Side-chain substitutions in a nanobody against RelE

An arginine projecting from a helix, next to an aspartate, marked one side of the binding site on RelE, the mRNA-degrading endonuclease of an actinomycete RelBE toxin-antitoxin system. Strands and loops bearing both nonpolar and charged residues formed the rest. All structures and binding effects were computed, and would need confirming by experiment.

Target sequence: MSQAYEVRLASPARRDLRSVPPRIVPAIVEFLYGELARNPKRVGKALERELEGYWSARRGPYRIIYRIDDDQLIVLVVNVDHRADVYRPR

Starting nanobody: EVQLVESGGGLVQPGGSLRLSCVGSGRTSGIVYTGWYRQAPGQEPEFLARIKLLGSTYYADSVKGRFTISRDLAKSTVYLQMDYLKPEDTAVYYCNAFDGRPEEEAWGQGTQVTVSS

Co-folded model of the target and the binder:
């Protein structure tokens, strides 16, 4: 099982990345298209109950929220949030 | 697809409060975010607040401290509590939601809020 997933960014995830400090963005992108693409079920945890169908992985102080489509081998990233997102970054 | 219905708008006096609701139907679990916008006649829509999948919130400066977004995931409902309302808050209020499958935004039809003496 060495087949990597195709990672796609939903529009809210693209918006989230614009709010991340520019110096940090390359590290997040490298994680998304590297470790996350290669093994999305290992690097993250499945969410439960009302959030079932989503996964969460962490890269430093950022949390990555995504869905996995095993039939198409797609990882759809839907959020990139700072863990203490009380500052309303721009 | 998710479909959205707003309610709770109406006429209120300055300094009063209203609570808007945005009820989702269709595929309602796993909505990535829900947000509120408003639009006064002849103006572009103004972003007000957003709540994301894991509950983090974001507010426009114009309403920070007066408006509060919250949700009840079991009821597929997102709320906007509006306190200390002013005449300049008069507008049609819209909710929107993003469902990550399919990748598209849904919008409600809007609810009128009028703040006047």
């Amino acid at each position: 099982m060495s087949q990597a997933y195709e990672v796609r960014l939903a529009s809210p995830a693209r918006r989230d990345l614009r709010s991340v400090p520019p110096r940090i963005v390359p590290a997040i992108v490298e994680f998304l298209y590297g470790e996350l693409a290669r093994n999305p079920k290992r690097v993250g945890k499945a969410l439960e109950r009302e959030l079932e169908g989503y996964w969460s992985a962490r890269r430093g102080p950022y949390r990555i929220i995504y869905r996995i489509d095993d039939d198409q081998l797609i990882v759809l990233v839907v959020n990139v949030d700072h863990r203490a997102d009380v500052y309303r970054p721009r | 697809e998710v479909q959205l219905v707003e309610s709770g708008g109406g006429l209120v006096q300055p300094g009063g409060s209203l609570r808007l609701s945005c009820v989702g139907s269709g595929r309602t679990s796993g909505i990535v975010y829900t947000g509120w916008y408003r639009q006064a006649p002849g103006q572009e829509p103004e972003f007000l607040a957003r709540i994301k999948l894991l509950g983090s919130t974001y507010y426009a400066d114009s309403v920070k401290g007066r408006f509060t977004i919250s949700r009840d995931l079991a009821k597929s409902t997102v709320y906007l509590q509006m306190d200390y309302l002013k005449p300049e808050d008069t507008a049609v209020y819209y909710c929107n939601a993003f469902d990550g499958r399919p990748e598209e935004e849904a919008w409600g039809q809007g609810t009128q809020v009028t703040v006047s003496s």

Residues are numbered sequentially along each chain, not by an antibody scheme. Those labelled RelE belong to the target, and all others to the binder. Each mutant was made from and compared with the incumbent, the best design at that point.

Mutant 1. With Arg50 to Gly in CDR2 and Phe98 to Arg in CDR3, the binder was predicted to hold RelE less firmly. Arg50 had lain against RelE Arg15, and Phe98 against RelE Ala10 and Pro12. No reliable pose emerged, but a charged side chain probably suited that nonpolar patch poorly.

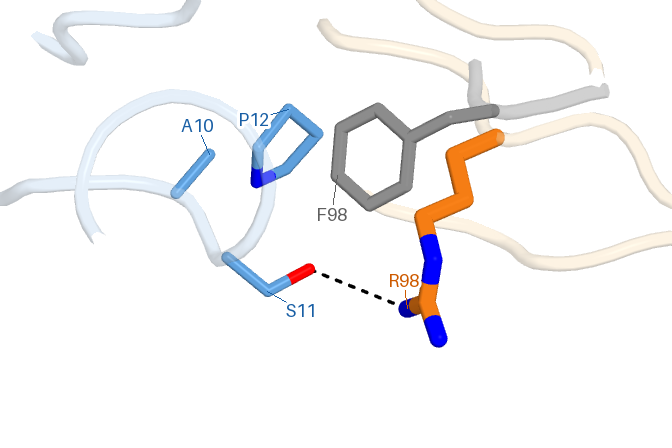
Phe98 to Arg near RelE Ala10, Ser11 and Pro12, with the old side chain gray, the new one orange and target residues blue. Here and below, any dashes link polar atoms that lie close in one sampled model; the text goes by what most predictions agree on, which may be fewer bonds.

Mutant 2. Arg50 to Glu with Arg101 to Ile (CDR3) seemed inconsequential for predicted binding. Both arginines had sat near like charges, RelE Arg15 and Arg67 respectively. Ile101 rested against RelE Arg67 and Leu76, but Glu50 found no lasting partner. Removing these apparent repulsions brought no net gain.

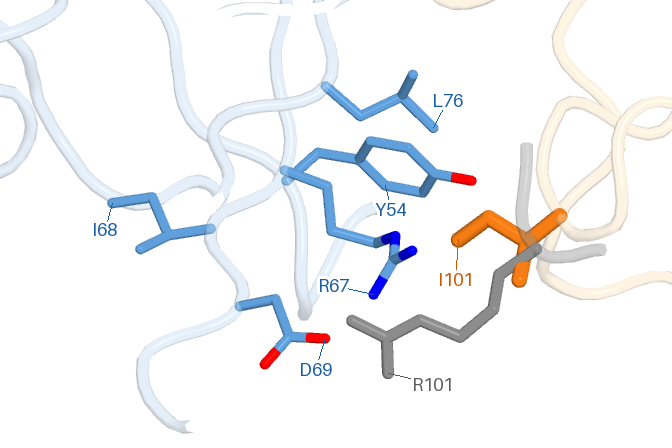
Arg101 to Ile near RelE Arg67 and Leu76.

Mutant 3. The computed effect of Leu54 to Ile (CDR2) with Phe98 to Tyr was reduced engagement. Leu54 had touched RelE Arg63 and Ile65. Both substitutions were conservative, a shifted branch and an added hydroxyl, yet the complex could not be modelled with confidence.

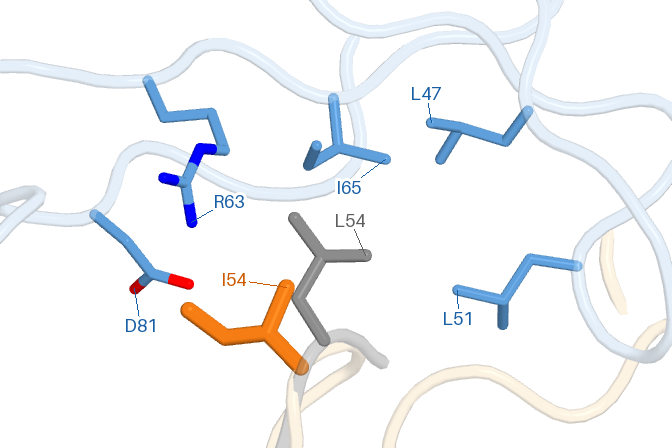
Leu54 to Ile near RelE Arg63 and Ile65.

Mutant 4. With Arg50 to Lys and Leu54 to Tyr, the predicted hold was weaker. Lysine preserved the charge near RelE Arg15, while tyrosine may have been too bulky beside RelE Ile65. No dependable pose was available to check this.

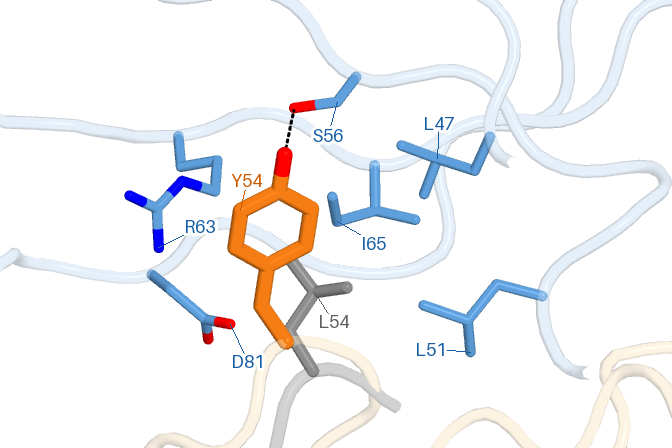
Leu54 to Tyr near RelE Leu51, Arg63 and Ile65.

Mutant 5. Tyr33 to Arg in CDR1, with Tyr58 to Arg and Tyr59 to Leu in CDR2, appeared neutral for predicted binding. Position 33 exchanged packing on RelE Pro12 for a like charge near RelE Arg15, and neither Arg58 nor Leu59 engaged the target. New hydrogen bonds from Lys52 and Leu53 to RelE Val80 and Asn79 may have compensated.

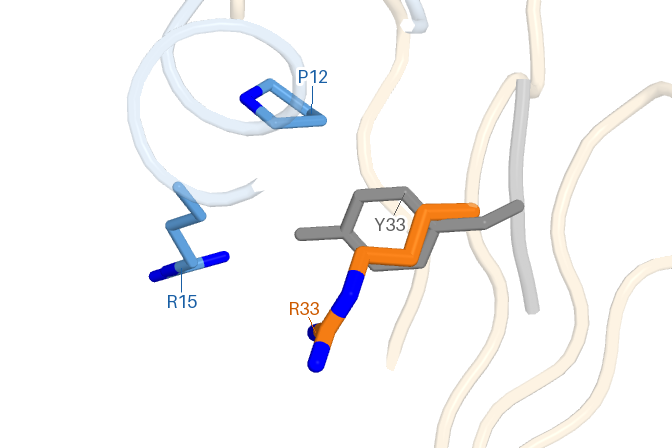
Tyr33 to Arg near RelE Pro12 and Arg15.

Mutant 6. Val32 to Leu with Tyr33 to Asp, both in CDR1, improved computed engagement, and this mutant became the incumbent. In a shifted pose, Leu32 kept contact with RelE Tyr54 but not Val78. Asp33 still touched RelE Pro12 and added a hydrogen bond to RelE Asn79, while Arg50 formed a salt bridge with RelE Asp16. A small acid plausibly suited this polar spot, although its effect was not isolated.

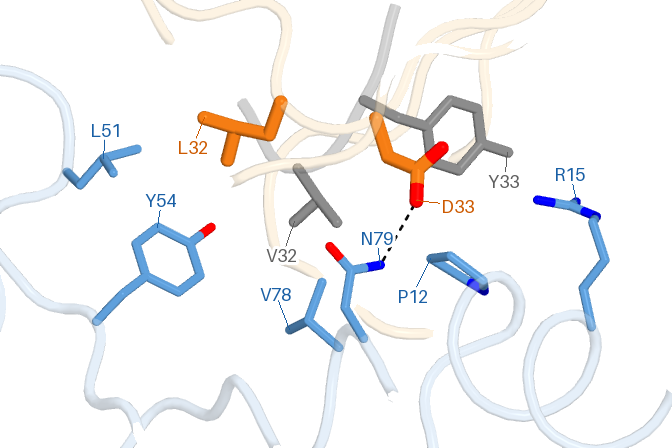
Tyr33 to Asp and Val32 to Leu near RelE Pro12, Tyr54 and Asn79.

Mutant 7. With Leu54 to Ile, Phe98 to Leu and Gly100 to Met (CDR3), the binder was expected to grip less firmly. The pose moved, with Ile54 still on RelE Ile65 and Met100 reaching RelE Tyr54 and Val78. Leu98 touched RelE Pro12 and Arg15 but gave up the ring's contacts with RelE Ala10 and Val78, a possible source of the loss.

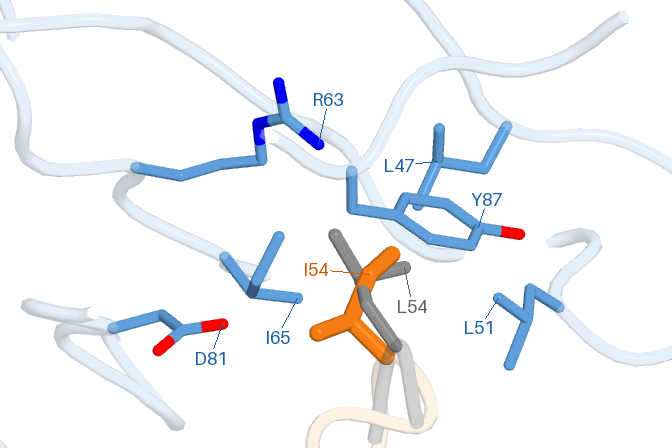
Leu54 to Ile near RelE Leu51 and Ile65.

Mutant 8. Lys52 to Gly (CDR2) with Glu105 to His (CDR3) appeared unfavorable to predicted binding. Lys52 had bridged RelE Asp16 and Asp81, and Glu105 had paired with RelE Arg15. These salt bridges disappeared as the pose shifted. His105 retained a hydrogen bond to RelE Ser11 and Asp33 picked up RelE Arg15, apparently without making up the difference.

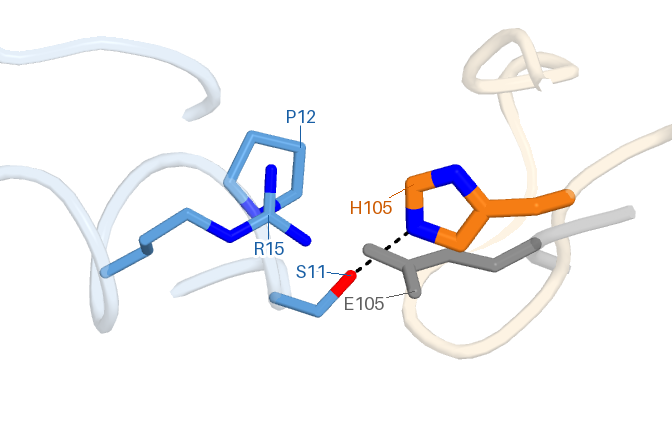
Glu105 to His near RelE Ser11 and Arg15.

Mutant 9. The computed effect of Lys52 to Tyr, Ser56 to Arg (CDR2) and Phe98 to Thr was sharply reduced engagement. No credible pose was obtained. The substitutions removed both the charge facing RelE Asp16 and Asp81 and the ring covering RelE Pro12, and either could have mattered.

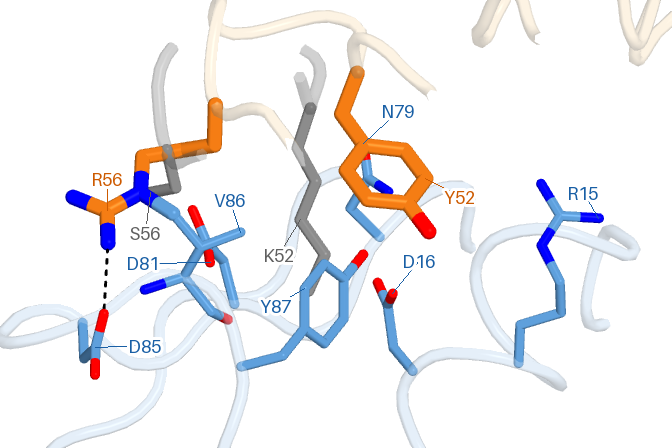
Lys52 to Tyr and Ser56 to Arg near RelE Asp16, Asn79 and Asp81.

Mutant 10. With Phe98 to Met and Glu105 to Lys, the modelled hold loosened. In an altered pose, Met98 kept only RelE Pro12 of the ring's former partners. Lys105 lost the links to RelE Ser11 and Arg15, as might be expected of a charge reversal beside an arginine.

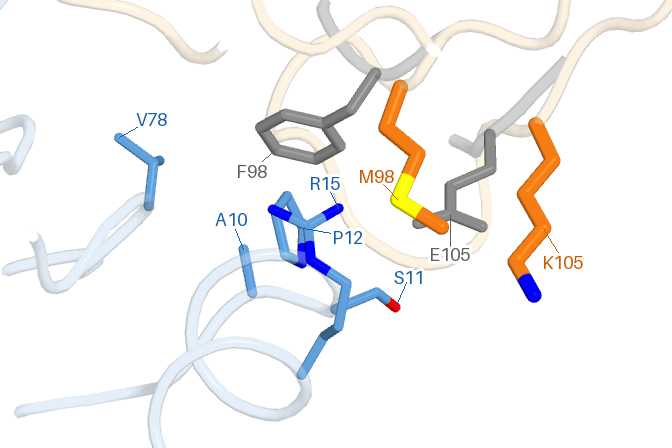
Phe98 to Met and Glu105 to Lys near RelE Ser11, Pro12 and Arg15.

Mutant 11. Pro102 to Tyr (CDR3) with Glu105 to Asp seemed to leave predicted binding about the same. Tyr102 took over the contact with RelE Leu76. Asp105 kept the hydrogen bond to RelE Ser11 and the salt bridge to RelE Arg15, suggesting that a shorter acid could serve here.

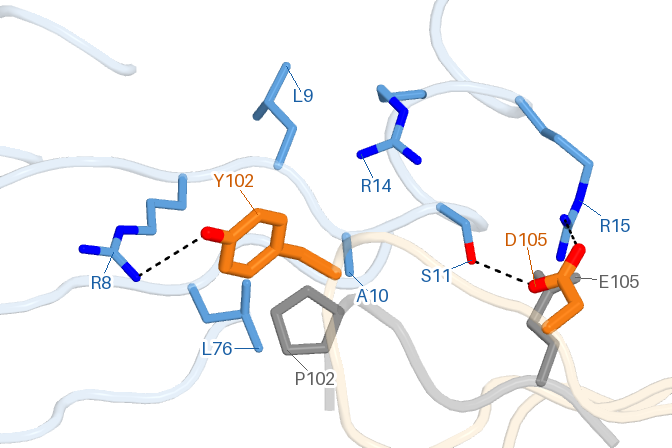
Pro102 to Tyr and Glu105 to Asp near RelE Ser11, Arg15 and Leu76.

Mutant 12. Asp33 to Ser with Phe98 to Met greatly reduced computed engagement, and the binder could not be placed reliably. Met98 had also appeared in mutant 10, which fell less far. This hinted that the carboxylate beside RelE Asn79 mattered, although the accompanying substitutions differed.

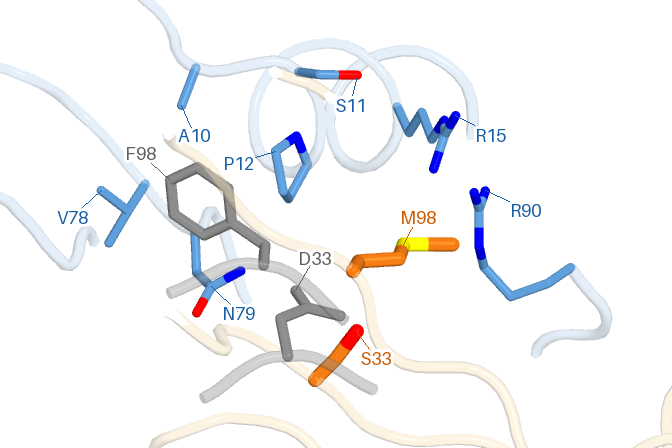
Phe98 to Met and Asp33 to Ser near RelE Pro12, Val78 and Asn79.

Mutant 13. With Lys52 to Asn, Leu54 to Met and Ser56 to Gly, the binder was predicted to hold about as firmly. Asn52 gave up the salt bridges and rested on RelE Asn79, while Gly56 made no stable contact. Met54 extended beyond RelE Ile65 to Leu51 and Arg63, and Asp33 paired with RelE Arg15, perhaps offsetting the loss.

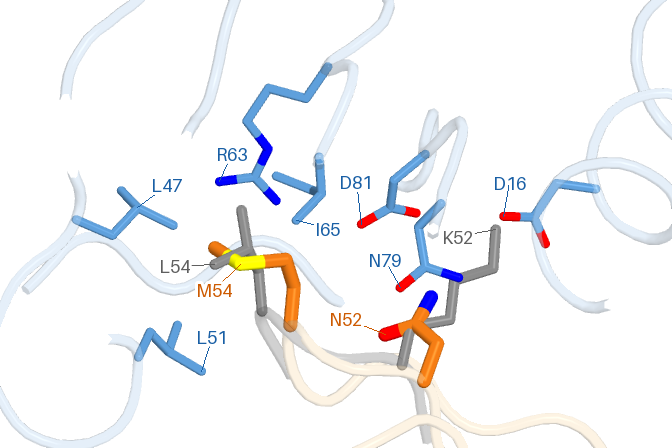
Leu54 to Met and Lys52 to Asn near RelE Leu51, Ile65 and Asn79.

Mutant 14. Asp33 to Ser, Leu53 to Gln (CDR2) and Glu105 to Asp together appeared highly unfavorable to predicted binding. No trustworthy pose resulted. Asp105 had been tolerated in mutant 11, so the likelier causes were the missing acid at 33 or a polar amide where Leu53 had met RelE Leu51, Tyr54 and Ile65.

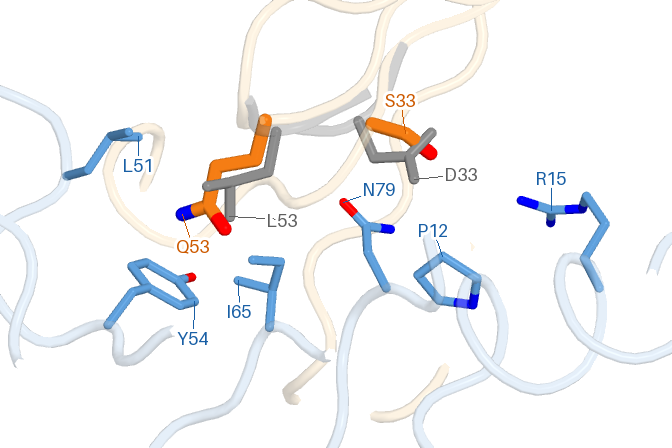
Leu53 to Gln and Asp33 to Ser, laid onto the earlier design's pose, near RelE Tyr54, Ile65 and Asn79.

Mutant 15. The computed effect of Arg50 to Pro with Lys52 to Arg was improved engagement, making this the new incumbent. Arg52 kept the salt bridges to RelE Asp16 and Asp81 and also packed against both and RelE Asn79, probably helped by its broad guanidinium group. Pro50 had no steady partner, and RelE Arg15 now engaged Asp33, Tyr37 and Phe47 instead of Glu105.

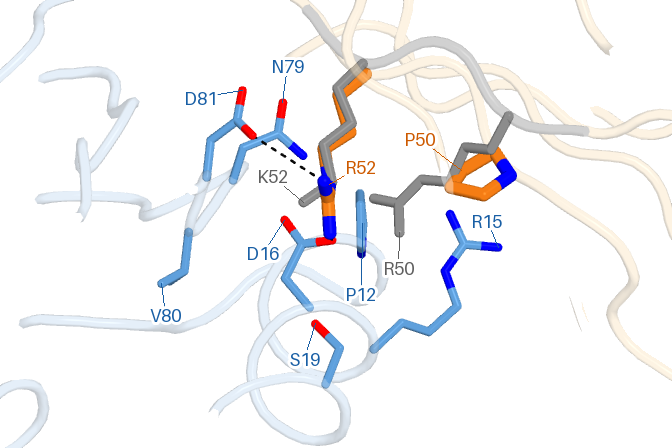
Lys52 to Arg and Arg50 to Pro near RelE Arg15, Asp16 and Asp81.

Mutant 16. With Asp33 to Tyr and Asp99 to Tyr (CDR3), the predicted hold was much weaker. Position 99 stayed clear of the target before and after. Restoring the original tyrosine at 33 removed contacts with RelE Pro12, Arg15 and Asn79, which offered the more direct explanation.

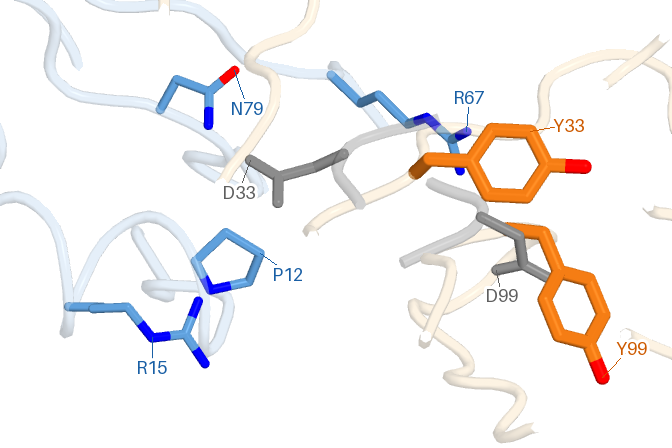
Asp33 to Tyr and Asp99 to Tyr, with RelE Pro12, Arg15, Arg67 and Asn79.

Mutant 17. Pro102 to Val with Glu105 to Phe seemed strongly unfavorable to predicted binding. The pose shifted and Val102 left RelE Leu76. Phe105 lay against RelE Ser11 but could not reproduce the glutamate's hydrogen bond, suggesting that this position preferred a polar group.

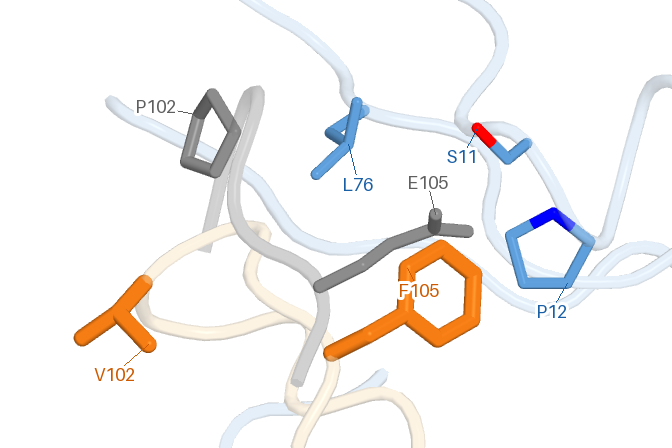
Glu105 to Phe and Pro102 to Val near RelE Ser11 and Leu76.

Mutant 18. Pro50 to Arg, Leu53 to Val and Pro102 to Arg greatly improved computed engagement, and all were carried forward. Val53 kept RelE Tyr54, Ile65 and a backbone hydrogen bond to RelE Asn79, but no longer reached RelE Val78. Arg50 again neighbored RelE Arg15, and Arg102 left RelE Leu76. Leu32 and framework Leu73 gained contacts with RelE Tyr54 and Glu50, respectively, and RelE Arg15 switched back from Asp33 to Glu105. These contacts did not readily explain so large a gain.

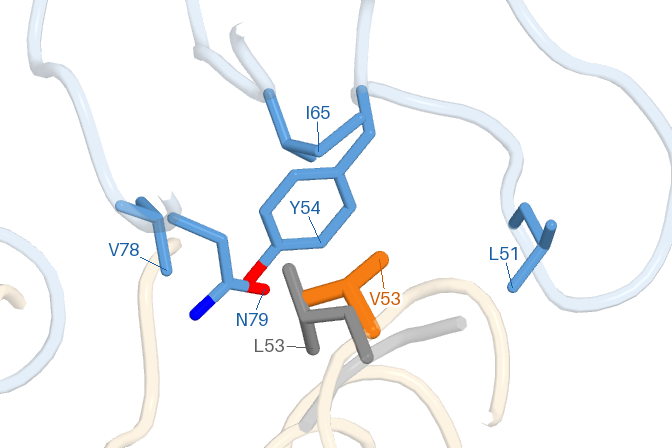
Leu53 to Val near RelE Tyr54, Ile65 and Asn79.

Mutant 19. With Leu54 to Met and Thr57 to Leu (CDR2), the binder was predicted to hold less firmly. Met54 added RelE Leu47 and Arg63 to its contact with RelE Ile65, while Leu57 only grazed RelE Val86 and Tyr87. Asp33, Arg52 and Glu105 lost contacts with RelE Pro12, Asp16 and Ser11, respectively, so gains on one side may have come at the helix's expense.

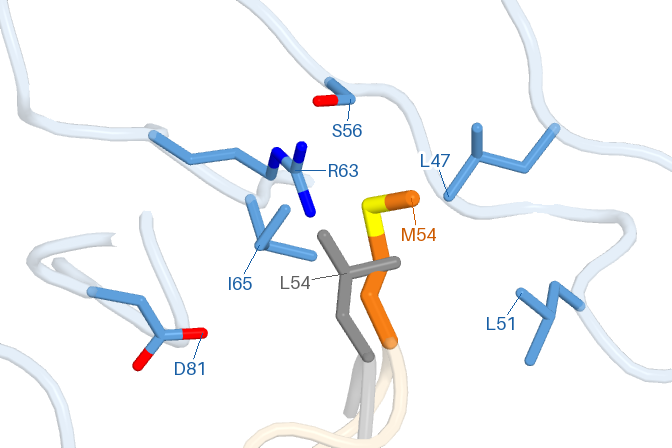
Leu54 to Met near RelE Leu47, Arg63 and Ile65.

Mutant 18 was the best design overall, with a confidently modelled interface and far better predicted binding than the start. It carried Val32 to Leu, Tyr33 to Asp, Lys52 to Arg, Leu53 to Val and Pro102 to Arg.

Final nanobody: EVQLVESGGGLVQPGGSLRLSCVGSGRTSGILDTGWYRQAPGQEPEFLARIRVLGSTYYADSVKGRFTISRDLAKSTVYLQMDYLKPEDTAVYYCNAFDGRREEEAWGQGTQVTVSS

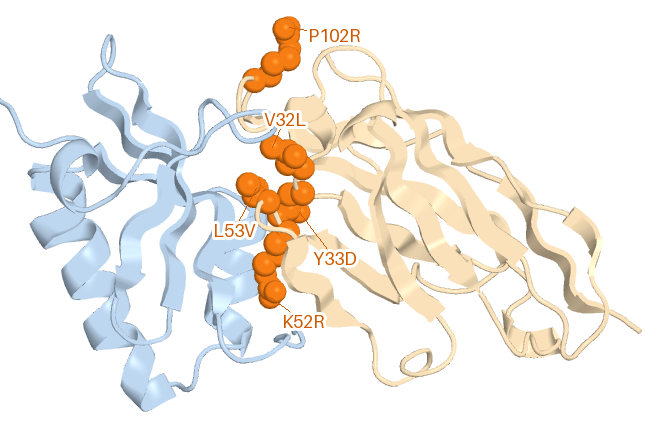
The final complex, with RelE pale blue, the binder pale orange and side chains that differ from the start as orange spheres.

No substitution was tested alone, so the preferences at each position remained inferences. The predictions favored phenylalanine at 98 over RelE Ala10, Pro12, Leu76 and Val78, and aliphatic side chains at 32, 53 and 54 against RelE Leu51, Tyr54 and Ile65. Around this packing, they favored aspartate at 33 beside RelE Asn79, arginine at 52 between RelE Asp16 and Asp81, and an acid at 105 for RelE Ser11 and Arg15. They argued against replacing Phe98, removing Asp33 once it was in place, making 53 polar, or putting a nonacidic residue at 105. Extra reach at 54 brought no evident benefit, and the like charges near Arg50 and Arg101 were tolerated.